Side-chain changes in a minibinder against yeast Taf14

The target was transcription initiation factor TFIID subunit 14 (Taf14) from Saccharomyces cerevisiae, and the binder was a helical miniprotein of 92 residues.

Target sequence: GSHMVATVKRTIRIKTQQHILPEVPPVENFPVRQWSIEIVLLDDEGKEIPATIFDKVIYHLHPTFANPNRTFTDPPFRIEEQGWGGFPLDISVFLLEKAGERKIPHDLNFLQESYEVEHVIQIPLNKPLLTEELAKSGST

Starting binder sequence: GLERLRELVIRLMLTEDPEEFFRLAKEAIKEVERMKPLLDEDMKKKFEEMKEQVKEKEKQAGDKEKTRKFMRRAGVFFMFALLQIKAAKARQ

Computed backbone of the complex, before any changes:
Amino acid sequence: GSHMVATVKRTIRIKTQQHILPEVPPVENFPVRQWSIEIVLLDDEGKEIPATIFDKVIYHLHPTFANPNRTFTDPPFRIEEQGWGGFPLDISVFLLEKAGERKIPHDLNFLQESYEVEHVIQIPLNKPLLTEELAKSGST
Amino acid sequence: GLERLRELVIRLMLTEDPEEFFRLAKEAIKEVERMKPLLDEDMKKKFEEMKEQVKEKEKQAGDKEKTRKFMRRAGVFFMFALLQIKAAKARQ
Repeated sequence: GSHMVATVKRTIRIKTQQHILPEVPPVENFPVRQWSIEIVLLDDEGKEIPATIFDKVIYHLHPTFANPNRTFTDPPFRIEEQGWGGFPLDISVFLLEKAGERKIPHDLNFLQESYEVEHVIQIPLNKPLLTEELAKSGST
Repeated sequence: GLERLRELVIRLMLTEDPEEFFRLAKEAIKEVERMKPLLDEDMKKKFEEMKEQVKEKEKQAGDKEKTRKFMRRAGVFFMFALLQIKAAKARQ
């Protein structure tokens, strides 16, 4: 509504990489791959900077993984895993000062060795440390 | 049996056709059900959830991208079930 807290938009980039592990035996003839996901923020010139506006990220992996909700607290919030099949996942990013959670859908797939997907998120300007960090990536 | 489930899972992982996927998934469900005692309790619970998701998603018309994403998620599940059953049979 019109009395909502003031917000700004920021763009995050989710960076995904994968490659076959030739020394690992295939699983039912599917190659086993090493894959990783990292999260960065884009500044107003489109350059990658650390996503210091988040104090943690949770990757909600496929439910068949052991401990499928994986938490990381330091940019670029890098997860590494091995697998033979891609799957969709949700990624929860948590803004500083408990200013909110954003759930971002992501598709882990093996169509490219490296790919990036950008998401725009809205961030409130009602928390002083968060606002200070936001100033590193653009107007507040 | 195990060999039939293996064949079904490989095809599930590879197909891009939703009609073929759901036909194969229903067959895979029957095979896993026959071998359900070989799953641990966590996988039994996830299997019951996956059965319901397959039924629900087959009824849903149309969003090809959502269906493709589900197909990949389900394929990964059935591969995990196959591998657990295979390991359990190897111990017998």

The site on the target consisted mostly of loops. One carried V27, the acidic E28 and the aromatic F30, another ran from H62 through P63 and T64 to A66, and a third placed W84 ahead of G85 and G86. Neighbouring strands contributed F87, P88 and the acidic D107.

All structures and outcomes described here were computed from predicted binding interfaces, not measured. Each design was made from the running best and compared with it, beginning with the starting sequence. Mutations always refer to the binder, and target residues are marked as such.

1. Against the target, I10->N/K86->H made for a far worse predicted binder. In the starting design, I10 on helix 1 only grazed target E28 and F30, while K86 on helix 4 formed a salt bridge with target E28. The variant could not be placed reliably on the target, so its contacts were unknown. Histidine is shorter than lysine and mostly uncharged, and asparagine is a polar substitute for isoleucine, so either change could have contributed. Neither was kept.

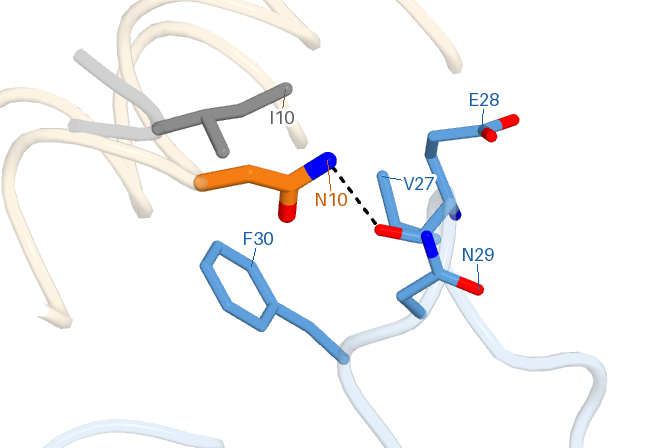
The I10->N mutation, with the old side chain in gray, the new one in orange and target V27, E28, N29 and F30 in blue. Throughout, dashed lines are the polar contacts of just the one model drawn; the text goes by what most predictions agree on, which may be fewer bonds.

2. Introducing R72->D/M79->F into the binder sharply lowered its predicted affinity. Both positions lay on helix 4, where R72 had paired with target D107 and M79 had rested against target E28, F30 and W84. Again no trustworthy model of the complex emerged. An aspartate facing target D107 would turn attraction into repulsion, although this design alone could not separate that effect from the added ring at position 79. The starting design remained the running best.

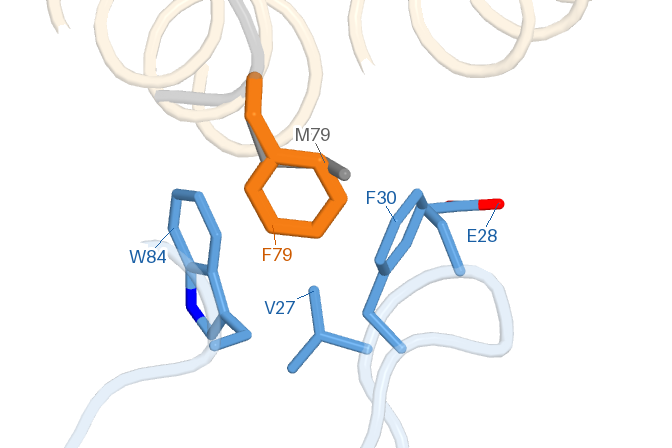
The M79->F mutation near target V27, E28, F30 and W84, with the variant laid onto the earlier design's pose.

3. K46->L improved the computed affinity for the target. On helix 3, K46 had leaned on target P63 and donated a hydrogen bond to its backbone. Leucine gave up that bond but fitted against both target P63 and T64. A proline ring and a threonine methyl group offer a small nonpolar surface, and covering it with leucine was probably more favourable than holding a charged amine there. K46->L was carried forward.

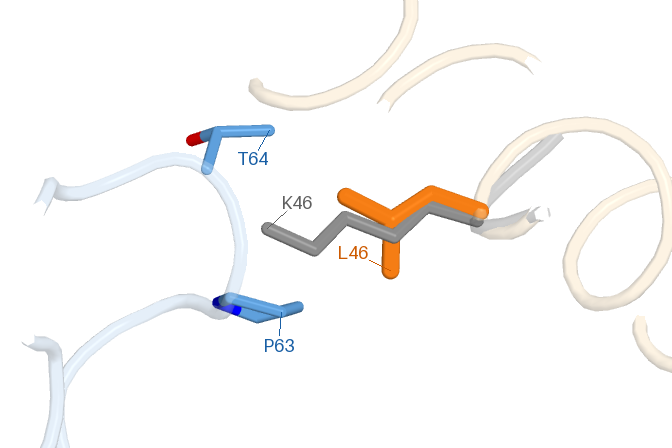
The K46->L mutation beside target P63 and T64.

4. Next to the running best, the F77->V variant was predicted to bind worse. F77 on helix 4 had made only glancing contact with target H62 and T64, and valine kept just a light touch on H62. So small a change in contacts did not readily explain the result. The ring may have helped support the binder's own structure near this loop. F77 was retained.

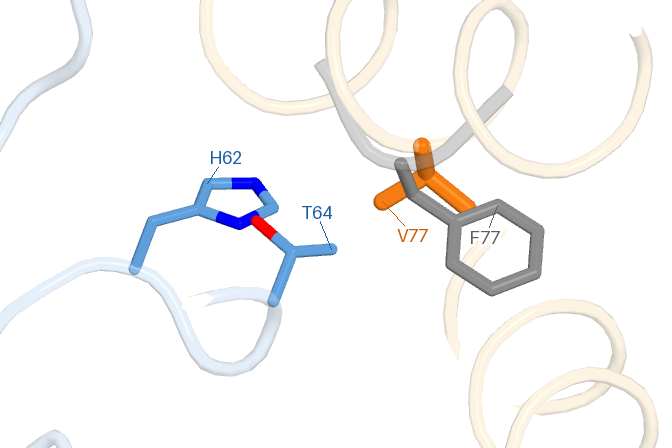
The F77->V mutation with target H62 and T64.

5. The modelled interaction of the R73->Y variant gained strength over the running best. R73 on helix 4 had lain against target H62 and P88, with a hydrogen bond from its own backbone to H62. Tyrosine preserved all of this and also reached target P63. Aromatic rings sit well against proline and histidine, which likely made tyrosine a better match than the flexible, charged arginine. R73->Y joined K46->L in the running best.

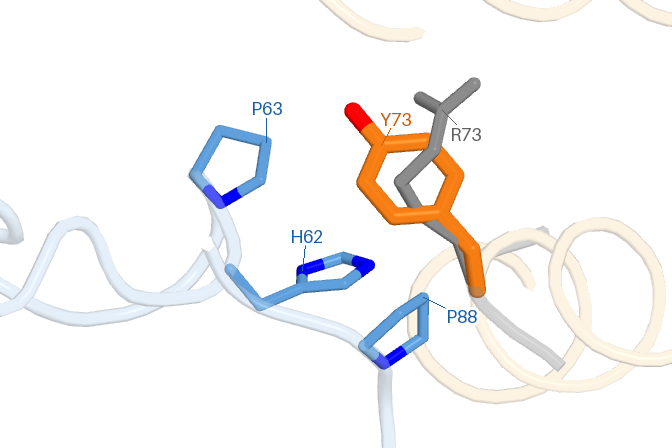
The R73->Y mutation among target H62, P63 and P88.

6. The verdict on L14->Y/F77->L was reduced binding in the prediction. Position 14 on helix 1 contacted target F30 as either leucine or tyrosine. L77 pressed more firmly on target H62 than F77 had, but the faint contact with target T64 disappeared, and binder L46 lost its hold on that threonine too. Looser packing there was a possible cause, consistent with design 4, though the larger residue at position 14 could not be excluded. Both mutations were dropped.

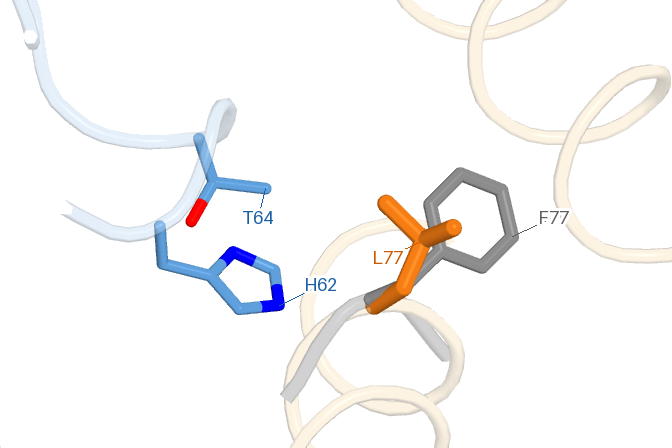
The F77->L mutation next to target H62 and T64.

7. Against the target, M79->F made for an essentially unchanged binder by computation. In the running best, M79 touched target V27, E28, F30 and W84, and phenylalanine met the same residues. Nearby, binder I10 settled onto target F30 while binder L82 lost contact with target E28. This largely hydrophobic patch apparently had room for a ring, which pointed to R72->D as the likelier source of the loss in design 2. The running best kept M79.

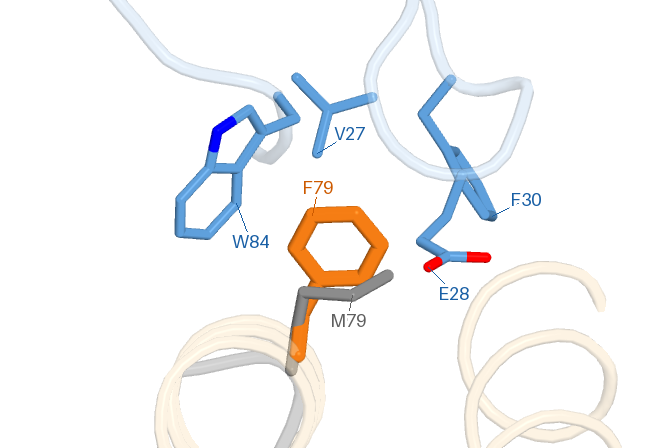
The M79->F mutation among target V27, E28, F30 and W84.

8. Introducing M79->R/K86->N greatly lowered the expected affinity. Arginine stayed against target F30 and W84 and hydrogen-bonded to the W84 backbone, but lost methionine's contacts with target V27 and E28. N86 replaced the salt bridge to target E28 with a hydrogen bond. Packing also lapsed between binder R6 and target E28, and between binder L14 and target F30. Placing a charge in a hydrophobic patch and removing an ion pair were both plausible costs, and neither mutation was carried forward.

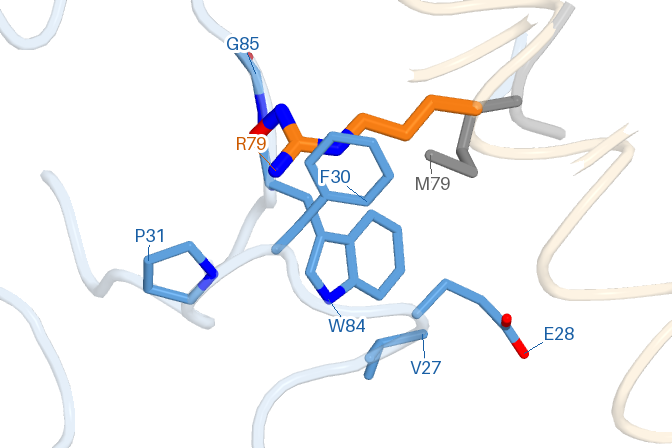
The M79->R mutation with target V27, E28, F30, P31, W84 and G85.

9. I10->K/L83->W weakened the predicted affinity for the target. L83 on helix 4 had nestled against target V27 and W84, and I10 had brushed target E28 and F30. Neither replacement made any lasting contact with the target. Tryptophan may have been too bulky to sit where leucine had, and lysine may have suited the surroundings of position 10 poorly, but the two effects were not separated. The running best was unchanged.

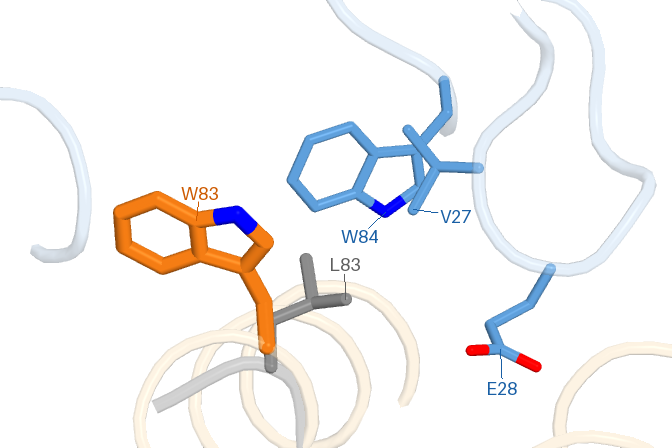
The L83->W mutation near target V27, E28 and W84.

10. Compared with the running best, the R72->Y variant bound worse in the model. The salt bridge to target D107 vanished, and tyrosine offered only a marginal contact with target G86 in exchange. The same substitution had helped at position 73, which faced histidine and proline rings. Position 72 faced a carboxylate and appeared to need its positive charge, in agreement with design 2. R72 stayed.

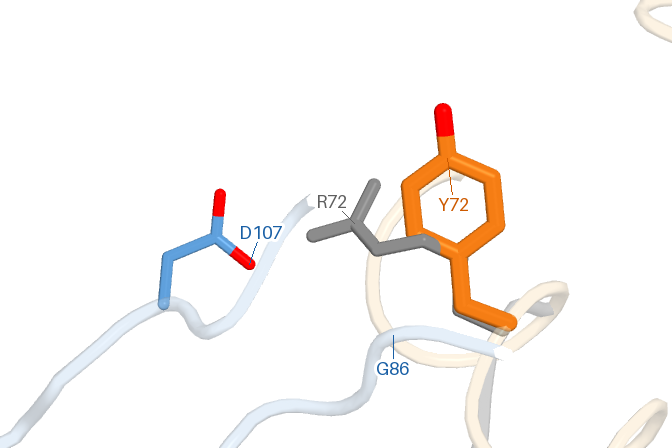
The R72->Y mutation with target G86 and D107.

11. The computed interaction of the L82->D variant lost a great deal of strength against the running best. L82 on helix 4 had rested against target E28, and aspartate put a negative charge close to that glutamate. Repulsion was the likely explanation. Target E28 was also the salt-bridge partner of binder R6 and K86, so an added acid would have worked against the positive charges arranged around it. L82 was retained.

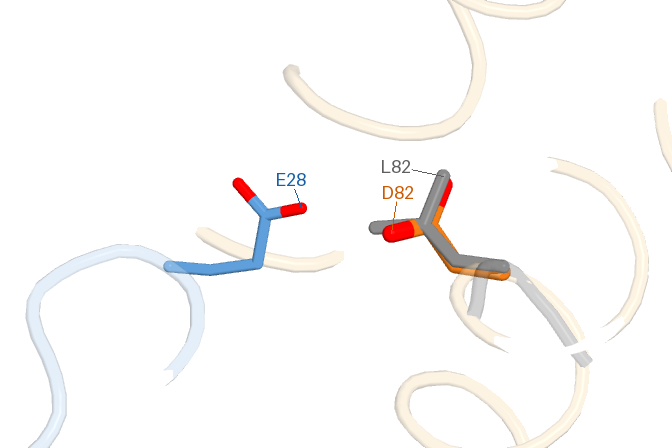
The L82->D mutation beside target E28.

12. The predicted verdict on M79->L was roughly unchanged binding. Leucine maintained contact with target V27, E28 and W84, although it no longer reached target F30. Taken with design 7, this suggested that position 79 needed a sizeable hydrophobic side chain but was tolerant of its exact shape. Methionine remained in the running best.

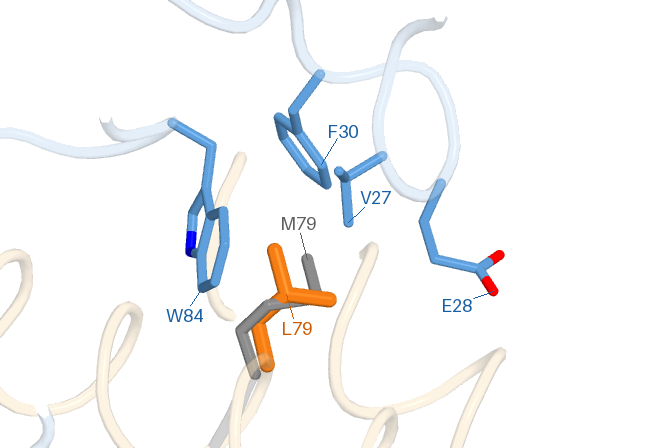
The M79->L mutation among target V27, E28, F30 and W84.

13. Against the target, Y73->D/V76->M made for a much poorer binder in the prediction. D73 kept the backbone hydrogen bond to target H62, added a side-chain bond to it and still touched target P88, but the packing against target H62 and P63 was gone. V76 on helix 4 had sat against target H62, W84 and G85, and methionine extended this to target F87. Loss of the aromatic ring, crowding by the longer methionine, or both may have outweighed the new contacts. Neither mutation was kept.

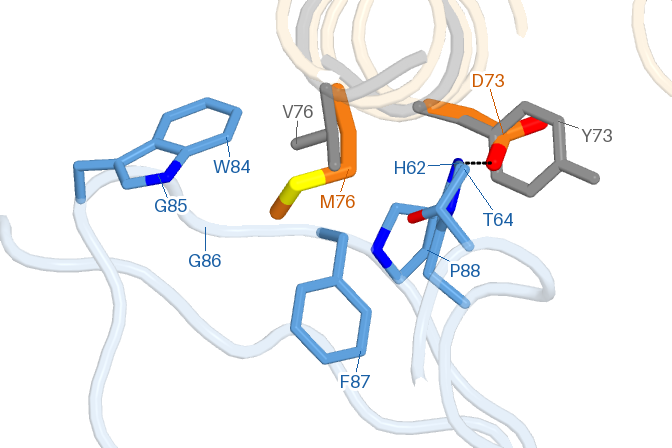
The Y73->D/V76->M mutations with target H62, T64, W84, G85, G86, F87 and P88.

14. Introducing V76->S into the binder caused a large fall in modelled affinity. Serine held on to target H62 but lost target W84 and G85. Elsewhere, binder R72 gained contact with target G86, and binder L46 parted from target T64. As a single mutation, this showed how much depended on position 76. Valine's methyl groups probably filled the space between the target's histidine and tryptophan in a way that a small polar group could not. V76 stayed.

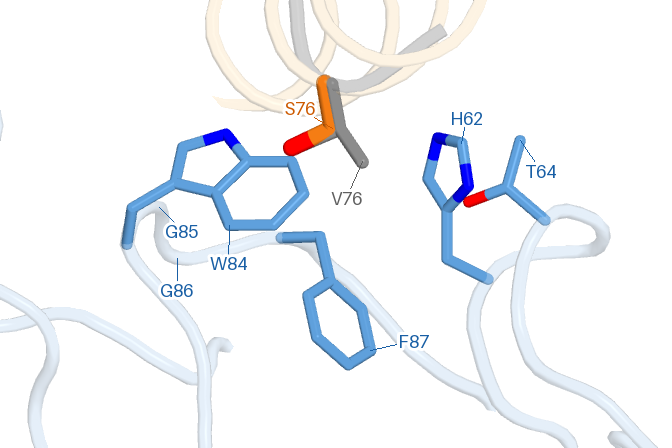
The V76->S mutation near target H62, T64, W84, G85, G86 and F87.

15. D42->K/F80->H improved the expected affinity for the target. D42 on helix 3 had made no stable contact, whereas lysine hydrogen-bonded to the backbone of target P63 and F65. On helix 4, H80 preserved phenylalanine's packing against target T64 and W84 and added a hydrogen bond to T64. Binder M43 also came to rest on that threonine. Both mutations supplied polar partners to the same loop, a plausible reason for the gain, though neither could be credited alone. Both entered the running best.

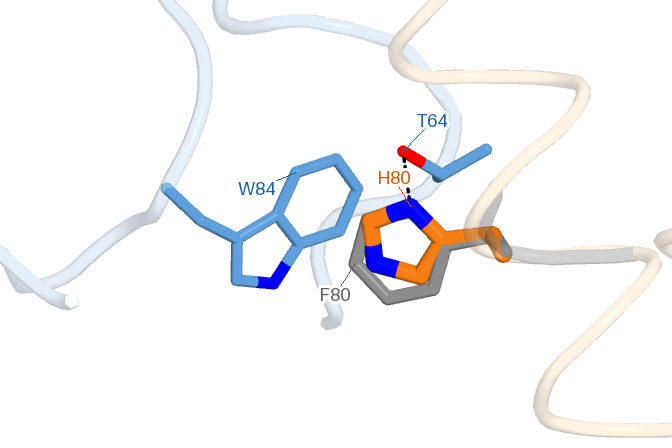
The F80->H mutation beside target T64 and W84.

16. Next to the running best, the V76->N/M79->F variant was computed to bind worse. Asparagine still met target H62 and G85 and formed a hydrogen bond to the backbone of target G86, but it lost target W84. F79 added target V27 to the contacts methionine made in this background, while binder L82 again left target E28. Since M79->F had been neutral earlier, V76->N was the likelier cause, with the new bond apparently failing to replace nonpolar packing on the tryptophan. The pair was set aside.

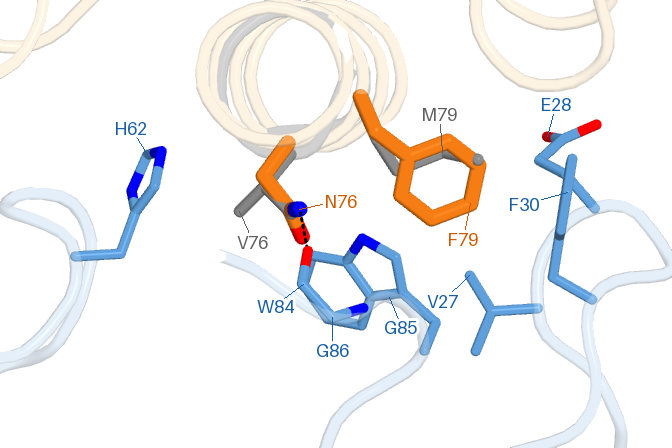
The V76->N/M79->F mutations with target V27, E28, F30, H62, W84, G85 and G86.

17. The predicted interaction of the K42->W/H80->M variant kept about the strength of the running best. Tryptophan still hydrogen-bonded to the backbone of target P63, though not to target F65. Methionine lay against target T64 and W84 without histidine's hydrogen bond. Neither the charge at position 42 nor the polar bond at position 80 therefore seemed essential, although one mutation might have offset the other. K42 and H80 were retained.

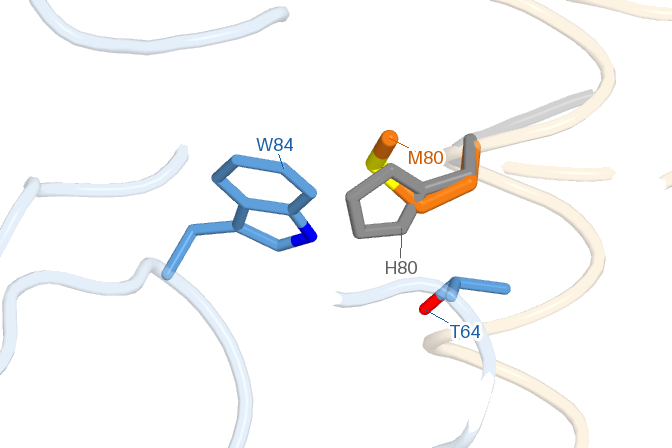
The H80->M mutation next to target T64 and W84.

18. The verdict on Y73->F was no real change in computed binding. Phenylalanine reproduced the contacts with target H62, P63 and P88, along with the backbone hydrogen bond to H62. Because the two residues differ only by a hydroxyl group, the benefit seen in design 5 most likely came from the ring. The running best kept Y73.

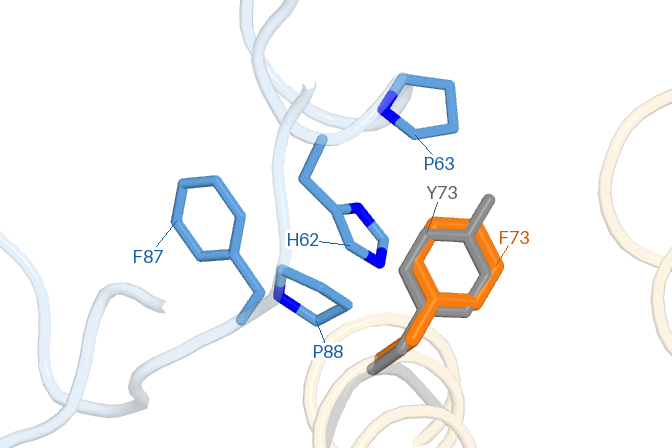
The Y73->F mutation among target H62, P63, F87 and P88.

19. Against the target, R6->H made for a binder of about the same predicted strength. R6 on helix 1 had lain along target E28 and formed a salt bridge with it, and histidine made a hydrogen bond instead. Binder L83 took up contact with that glutamate as binder L82 released it. The charge at position 6 thus appeared dispensable, perhaps because a polar bond remained and binder K86 still supplied a counter-charge. R6 was left in place.

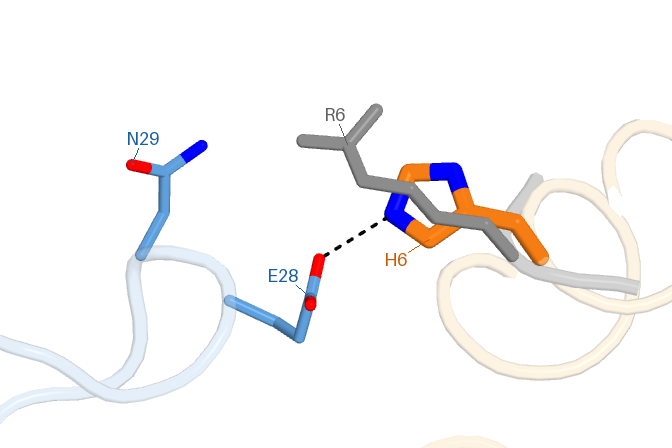
The R6->H mutation with target E28 and N29.

The best design overall was design 15, which carried D42->K/K46->L/R73->Y/F80->H relative to the starting sequence. It was predicted to bind far better than the start, and its interface was modelled with confidence.

Final binder sequence: GLERLRELVIRLMLTEDPEEFFRLAKEAIKEVERMKPLLDEKMKKLFEEMKEQVKEKEKQAGDKEKTRKFMRYAGVFFMHALLQIKAAKARQ

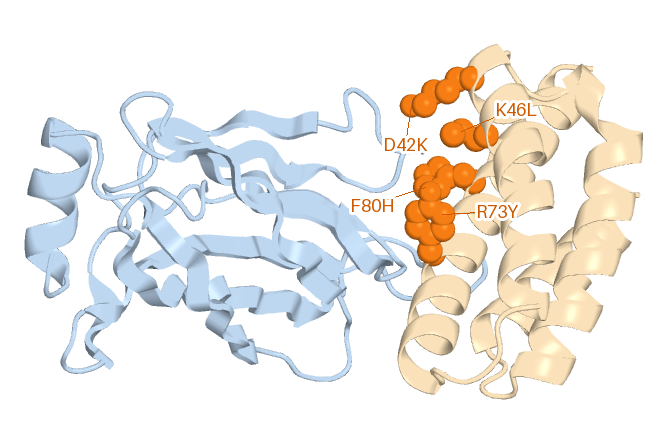
The whole final complex, with the target in pale blue, the binder in pale orange and the side chains that differ from the start as orange spheres.

The predictions favoured a binder whose helix 4 presented a largely nonpolar face to the target's rings. Position 76 did best with a compact valine against target H62, W84 and G85. Position 73 favoured tyrosine or phenylalanine against target H62, P63 and P88, and position 79 accepted methionine, leucine or phenylalanine near target W84. Binder I10, M13 and L14 covered target F30, with L82 and L83 lying along the same loop. F77 was worth keeping despite its slight contact.

Around this centre, the predictions favoured arginine at position 72 opposite target D107. Lysine at position 86 paired with target E28, though it was never changed alone, and either arginine or histidine served at position 6. The loop around target P63 and T64 was best met by leucine at position 46, a hydrogen-bond donor at position 42 and a side chain at position 80 that spanned target T64 and W84.

The clearest things to avoid were an acid facing target E28 or D107 and a polar residue at position 76. Designs with aspartate at position 73, arginine at position 79 or tryptophan at position 83 also fared poorly, each alongside a second mutation. In these models, variants that gained hydrogen bonds while giving up packing at positions 73, 76 or 79 consistently fell behind.